# Fitting a minibinder to a Pandoraea dehydratase

The starting design is an 89-residue minibinder that lays its first helix and third strand against hydroxymyristoyl-ACP dehydratase from Pandoraea. All structures and outcomes here come from modelling and have not been tested by experiment.

Target: MTHDATAGGARYAVRDVVRSDHGAIPGHFPEQPVVPAVVILERVMSALAAWNAGARVVHIDHAKFMHVLRPDQAFTITLAREDDAHLRFECTDDDGTRVAAGKCIVQGLAL

Starting binder: SEEERRELYRETFEVEARILARIVLEMTGDPEAAEEALAELRANEDRLYRNYNPDRPDLEDLGEPVEIEVGPVRVRLYPNGDVSIEYIR

Backbone model:
Amino acid sequence: MTHDATAGGARYAVRDVVRSDHGAIPGHFPEQPVVPAVVILERVMSALAAWNAGARVVHIDHAKFMHVLRPDQAFTITLAREDDAHLRFECTDDDGTRVAAGKCIVQGLAL
Amino acid sequence: SEEERRELYRETFEVEARILARIVLEMTGDPEAAEEALAELRANEDRLYRNYNPDRPDLEDLGEPVEIEVGPVRVRLYPNGDVSIEYIR
């Protein structure tokens, strides 16, 4: 669990997990359960709210999903400020494998 | 079977649609826009299912999305399950 960790770079990281009983799992895929993209985006939005409650997302570029995230698999969401209005997110598993990455345009990003 | 696959999609779609509507609420601060997004997603369930291609969920070529516009928000849902959400005032 990480917050207030950023010094000069405006980064935030938090560890999360989507449990296998999450309602979005059955349709993604009955014999090979994976975490759907929309659930990952929801968790990214929650991480932003925890980091910067005043920020409002006005655009989410479509995220690239480079590796499958499975239920009960821990992952880390990293948010990084690129400038006053641009935020990059990245999700990595505990082995360092990049699961997802994308960009958001935000208003009110204080860092 | 295809019947089982369609029914699992229906169950999961409802959860995903509510999540997308919540994201719209957070982006707009407008409960009415969120309810409209949910209603529009539900109205397009069959179209979204027909466009869904789960065989290659991590494809680089996303294909043509289904677009849903609700007030100031545009949602694009791609065949591989990727999404794009834009506040388009």
């Amino acid at each position: 669990m990480t917050h207030d960790a950023t010094a000069g770079g405006a980064r935030y990281a938090v560890r999360d997990v989507v449990r296998s009983d999450h309602g979005a799992i059955p349709g993604h895929f009955p014999e090979q359960p994976v975490v759907p993209a929309v659930v990952i985006l929801e968790r990214v939005m929650s991480a932003l709210a925890a980091w910067n409650a005043g920020a409002r997302v006005v655009h989410i570029d479509h995220a690239k999903f480079m590796h499958v995230l499975r239920p009960d698999q821990a992952f880390t969401i990293t948010l990084a400020r690129e400038d006053d209005a641009h935020l990059r997110f990245e999700c990595t598993d505990d082995d360092g494998t990049r699961v997802a990455a994308g960009k958001c345009i935000v208003q009110g990003l204080a860092l | 079977s295809e019947e089982e696959r369609r029914e699992l999609y229906r169950e999961t779609f409802e959860v995903e649609a509510r999540i997308l509507a919540r994201i719209v609420l957070e982006m707009t601060g407008d409960p009415e826009a969120a309810e409209e997004a949910l209603a529009e997603l539900r109205a397009n369930e069959d179209r979204l299912y027909r466009n869904y291609n789960p065989d290659r969920p991590d494809l680089e070529d996303l294909g043509e999305p289904v677009e849903i516009e609700v007030g100031p928000v545009r949602v694009r849902l791609y065949p591989n399950g990727d999404v794009s959400i834009e506040y388009i005032r």

The binder's helix runs from the target's loop at Gly23 to Pro30 across a target helix bearing Val38, Glu42 and Met45. The binder's strand pairs with the target's backbone at Val58 and Ile60. Each variant is compared with the parent sequence, meaning the best design so far. Below, residues belong to the binder unless assigned to the target.

## The first helix

What happens on changing Glu16 to Leu, midway along the helix?

Result: The variant comes out ahead in the prediction and becomes the parent sequence. Glutamate hydrogen-bonds to target His28 and rests against target Pro36 and Val38. Leucine gives up the bond, keeps the other two contacts and adds target Ala24. This largely nonpolar patch probably suits a hydrocarbon better than a charge.

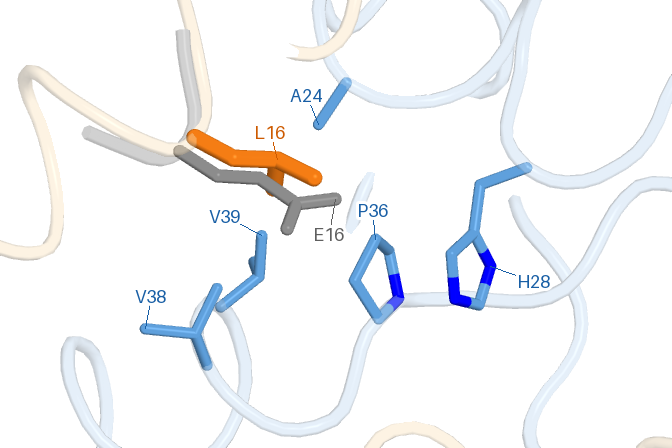
Glu16 to Leu beside target Ala24, His28, Pro36 and Val38, with the old side chain gray, the new one orange and the target blue. The close-ups each come from a single predicted structure, whose polar contacts are dashed; the discussion ignores those that don't recur across predictions.

What about Met27 to Val, at the helix's end?

Result: This is a poorer predicted binder. Methionine touches target Val57 and His59, whereas valine touches target Val58 and makes a backbone hydrogen bond to target Arg56. A short, branched side chain may lack the reach this spot needs.

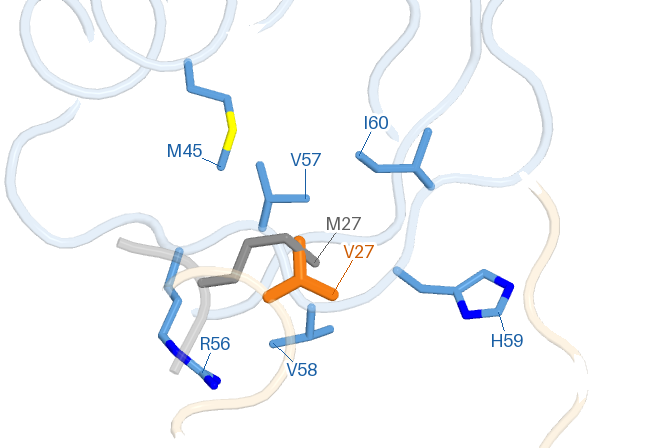
Met27 to Val near target Arg56 through Ile60.

## The pairing strand and its surroundings

How do Asn53 to Pro, in a loop, and Tyr87 to Arg, on the third strand, fare together?

Result: The modelled interface improves greatly, and both edits carry forward. Position 53 loses only a faint contact with target Phe29. Arginine lies against target Val58 as tyrosine does, and adds a backbone hydrogen bond to it. Asp82 also gains a hydrogen bond to target His62. The strand may be better seated, though neither edit can be credited alone.

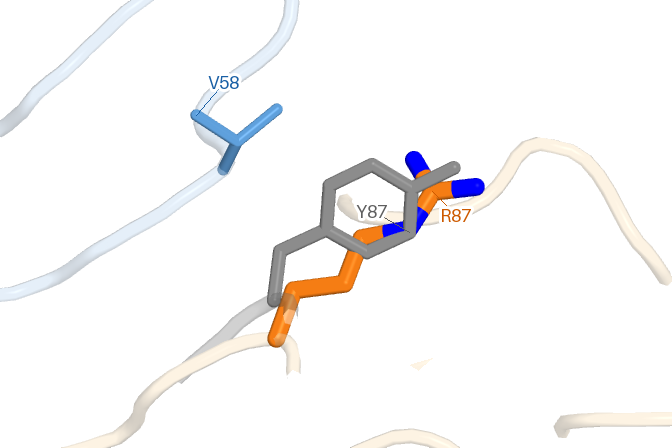
Tyr87 to Arg beside target Val58.

What follows from Leu20 to Tyr in the first helix, Ala37 to Leu in the second and Glu86 to Arg on the strand?

Result: The variant is superior by the score, so all three enter the parent sequence. Tyr20 reaches target Val38, where leucine has no steady contact. Position 37 stays off the interface. Arg86 keeps glutamate's contact with target His59 and adds a salt bridge and a hydrogen bond to target Asp61. Reversing the charge beside an acid plausibly helps, but its share is unknown.

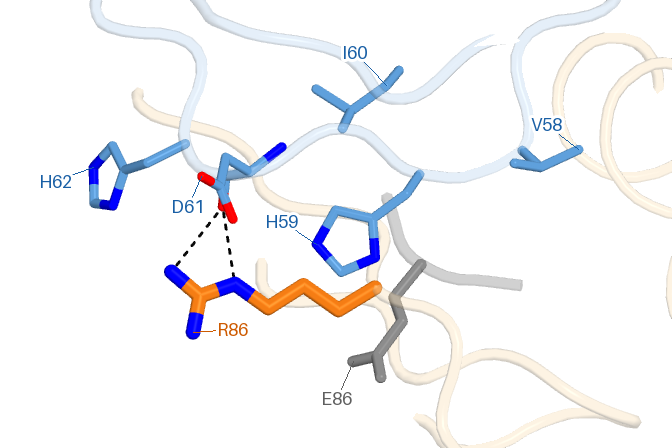
Glu86 to Arg alongside target Val58 through His62.

What is the effect of Tyr9 to Phe in the first helix with Asp82 to Tyr on the strand?

Result: The modelled interface deteriorates sharply. Position 9 loses a glancing contact with target Gly27. Asp82 hydrogen-bonds to target His62 and the backbone of target Phe65, and forms a salt bridge with target Lys64. Of these partners, tyrosine keeps only Phe65, so the broken polar network is a likely cause.

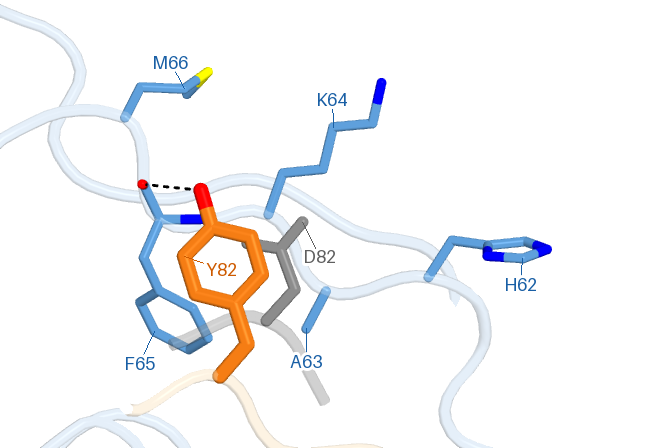
Asp82 to Tyr near target His62, Lys64 and Phe65.

And Asp82 to Asn alone?

Result: It comes out behind in the prediction. Asparagine is about the same size but neutral, and merely rests on target Phe65, without the salt bridge or either hydrogen bond. This single edit suggests that aspartate's charge matters.

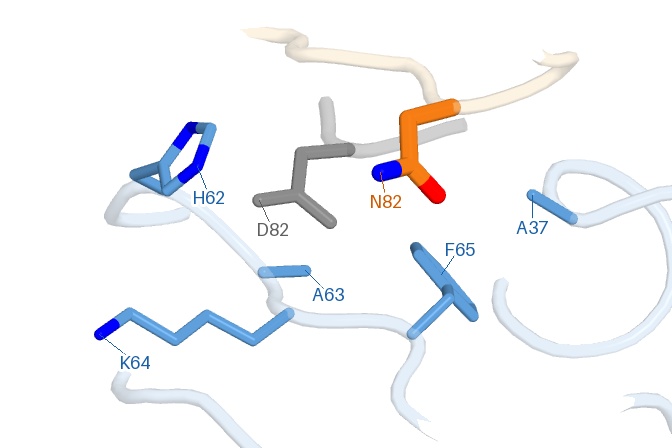
Asp82 to Asn near target His62, Lys64 and Phe65.

## Across the helix and strand

What do Tyr20 to His and Glu26 to Met in the helix, plus Val83 to Ala on the strand, produce?

Result: They give a much poorer predicted binder. His20 still meets target Val38, and Met26 settles against target Met45, which glutamate only grazes. Ala83, however, loses valine's firm contact with target Leu41 and its backbone bond to target Ala63. That loss is the likeliest explanation, although it is not isolated.

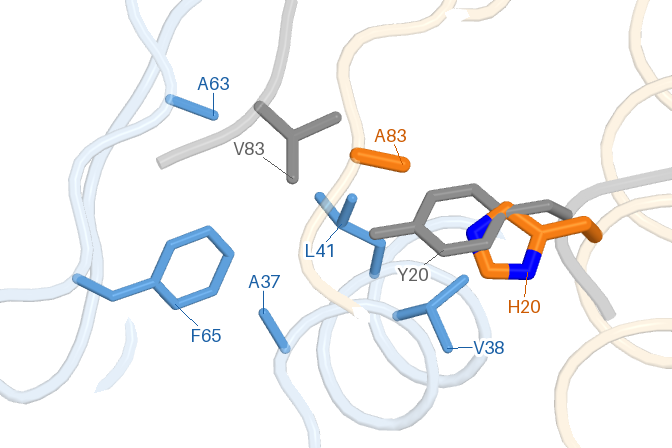
Val83 to Ala and Tyr20 to His near target Val38, Leu41 and Ala63.

How does the design respond to Arg22 to Tyr in the helix and Gly29 to Asp in the following loop?

Result: The variant is far inferior by the score. The model cannot place it reliably, so its contacts are unknown. Tyrosine cannot reproduce arginine's salt bridge with target Glu42, and replacing glycine, which only brushes target Arg56, could strain the loop. Either might be responsible.

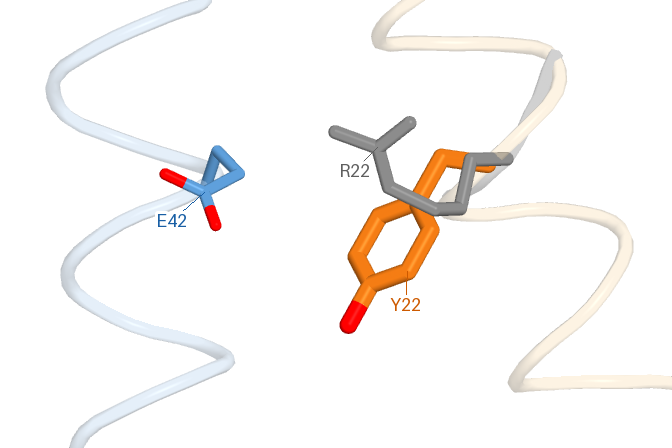
Arg22 to Tyr with target Glu42.

What about Arg22 to His, with Leu62 to Met in a loop and Tyr78 to Asp on the second strand?

Result: The modelled interface deteriorates. Histidine, shorter and mostly neutral, hardly reaches target Glu42, and the salt bridge disappears. Positions 62 and 78 both lose their hold on target His62, so the cost may be shared.

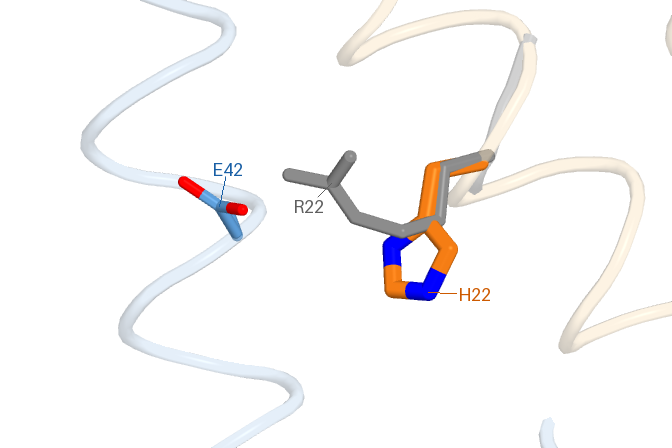
Arg22 to His with target Glu42.

Where do Thr12 to Val in the helix, Pro54 to Thr in a loop and Arg87 to Gln on the strand lead?

Result: The combination falls behind in the prediction. Valine still touches target Ala24 but lacks the hydroxyl with which threonine can bond to the backbone of target Gly27. Position 54 remains marginal, while Gln87 keeps the backbone bond arginine now makes to target His59 and touches target Val58. The missing hydroxyl is a reasonable suspect.

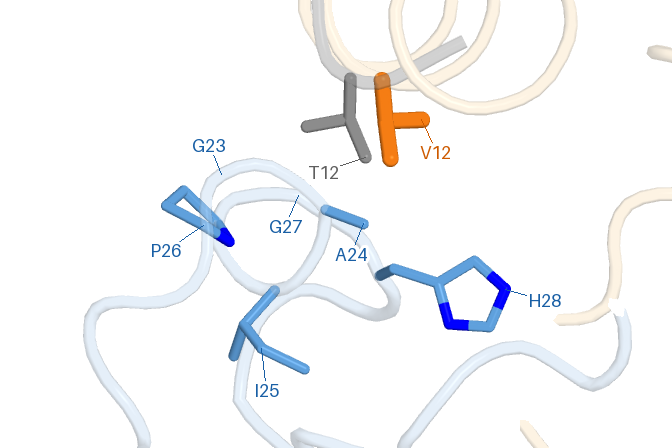
Thr12 to Val against the target loop from Gly23 to His28.

What comes of the loop edit Asp55 to Thr together with Asp82 to Glu?

Result: This variant is inferior by the score. Position 55 loses a faint touch on target Gln32. Glu82 preserves the charge and the hydrogen bond to target His62, yet loses the bonds to target Lys64 and Phe65. Length therefore seems to matter alongside charge.

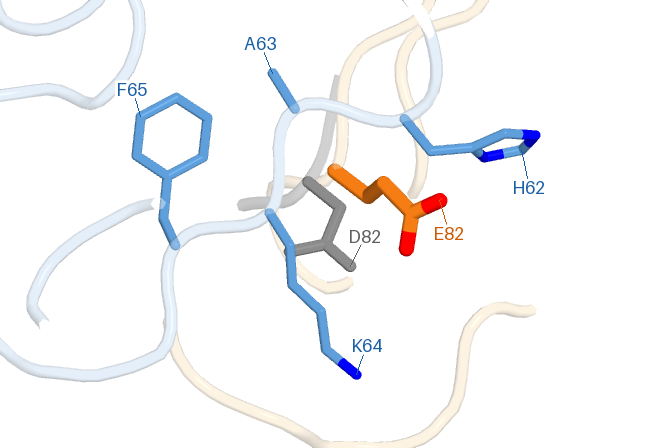
Asp82 to Glu near target His62, Lys64 and Phe65.

How do the helix edits Tyr9 to Thr and Met27 to Arg perform?

Result: The pair lands far behind in the prediction, with no trustworthy docked arrangement. In the parent sequence, Tyr9 only skims target Gly27, while Met27 lies along target Val57 through Ile60. Putting a charge into that mostly nonpolar site may be the larger problem.

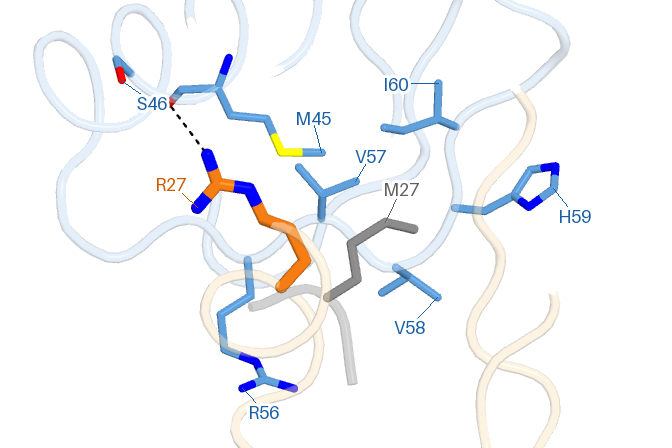
Met27 to Arg near target Met45 and Arg56 through Ile60.

## The strand's neighbors on the target

What does Val83 to Tyr do by itself?

Result: It yields a poorer predicted binder. Tyrosine keeps valine's contact with target Leu41 and backbone bond to target Ala63, and also presses on target Ala37, Ala63 and Phe65. Meanwhile, Leu62 leaves target His62. The extra contacts do not explain the outcome, though the ring may crowd the site.

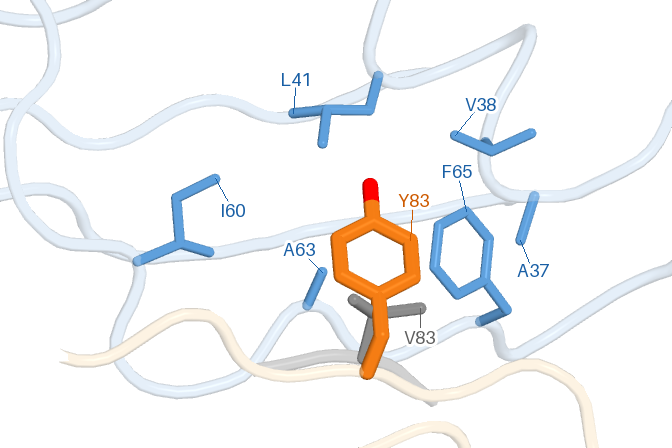
Val83 to Tyr among target Ala37, Leu41, Ala63 and Phe65.

What about the loop edits Asp58 to Pro and Leu62 to Glu, with Arg87 to Ser?

Result: The prediction is about level, and the parent sequence stays. Position 58 loses target Met66, while Glu62 keeps target His62 and adds a salt bridge to target Lys64. These changes may cancel. Ser87 retains the bond to target His59, as a backbone interaction can.

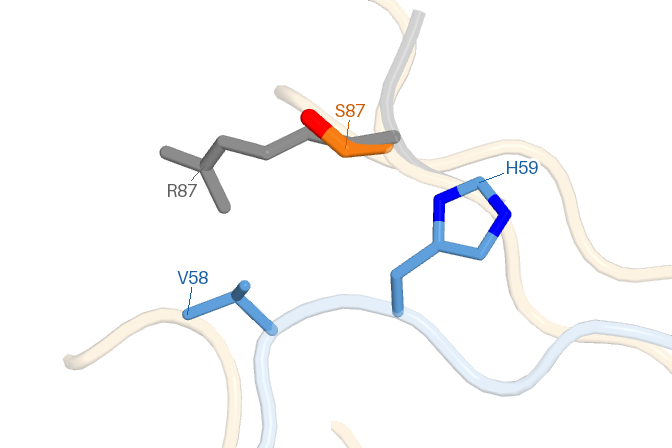
Arg87 to Ser beside target Val58 and His59.

How does Tyr20 to Phe with Asp82 to Ala compare?

Result: The modelled interface deteriorates badly. Phenylalanine maintains the contact with target Val38, but alanine loses all of aspartate's polar bonds and only grazes target Ala63 and Phe65. Arg86 also loses its salt bridge to target Asp61, suggesting that the disturbance spreads along the strand.

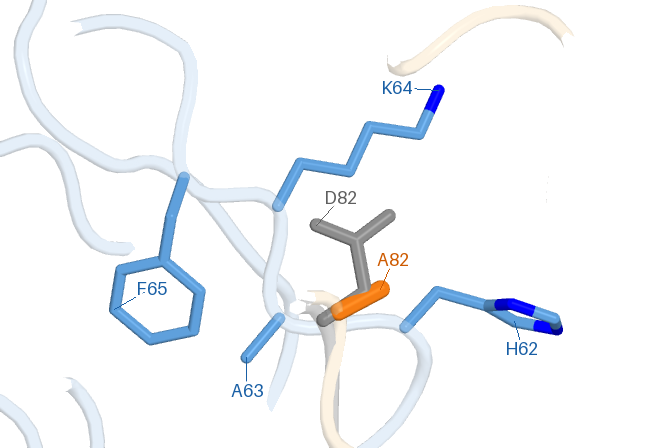
Asp82 to Ala near target His62 through Phe65.

What happens with Ile23 to Phe in the helix and Asp82 to Gln?

Result: The variant is markedly inferior by the score. Phe23 adds target Val38 to isoleucine's contacts with target Leu41, Glu42 and Met45. Gln82, like asparagine, only rests on target Phe65. The lost polar bonds probably contribute, and the bulkier ring may too.

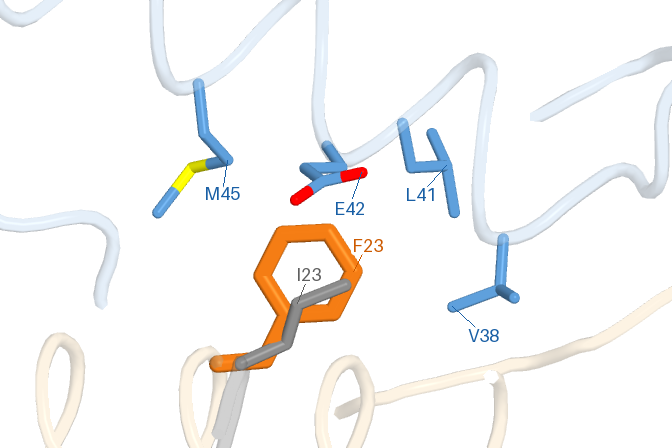
Ile23 to Phe among target Val38, Leu41, Glu42 and Met45.

## What the target wants

The best design combines Glu16 to Leu, Leu20 to Tyr, Ala37 to Leu, Asn53 to Pro, Glu86 to Arg and Tyr87 to Arg. It is a far better predicted binder than the start, with a confidently modelled interface.

Final binder: SEEERRELYRETFEVLARIYARIVLEMTGDPEAAEELLAELRANEDRLYRNYPPDRPDLEDLGEPVEIEVGPVRVRLYPNGDVSIRRIR

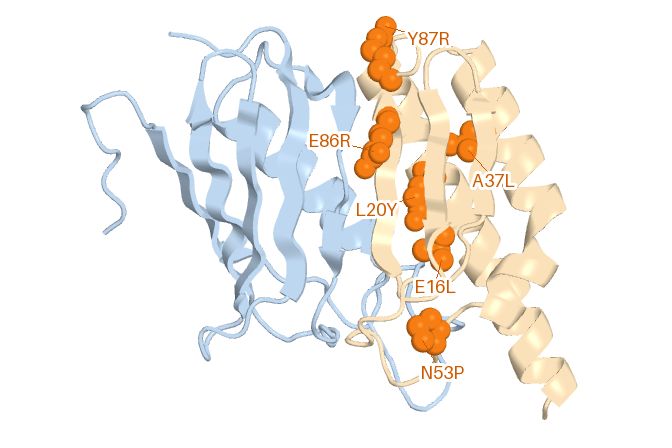
The final complex, with the target pale blue, the binder pale orange and side chains that differ from the start as orange spheres.

Along the helix, the predictions favor nonpolar packing: leucine at 16, Ile19, Tyr20 and Ile23 around target Val38 and Leu41, and a long, uncharged methionine at 27. They also appear to favor a hydroxyl at 12 for target Gly27 and arginine at 22 for target Glu42, though those positions change only alongside others.

Along the strand, they favor backbone pairing through positions 83, 85 and 87, a compact valine at 83, and probably arginine at 86 opposite target Asp61. The most consistent preference is aspartate at 82, whose short, charged side chain suits target His62 and Lys64. The predictions argue against replacing that aspartate, shortening Met27, or putting a ring at 83, and more tentatively against a charge at 27 or alanine at 83.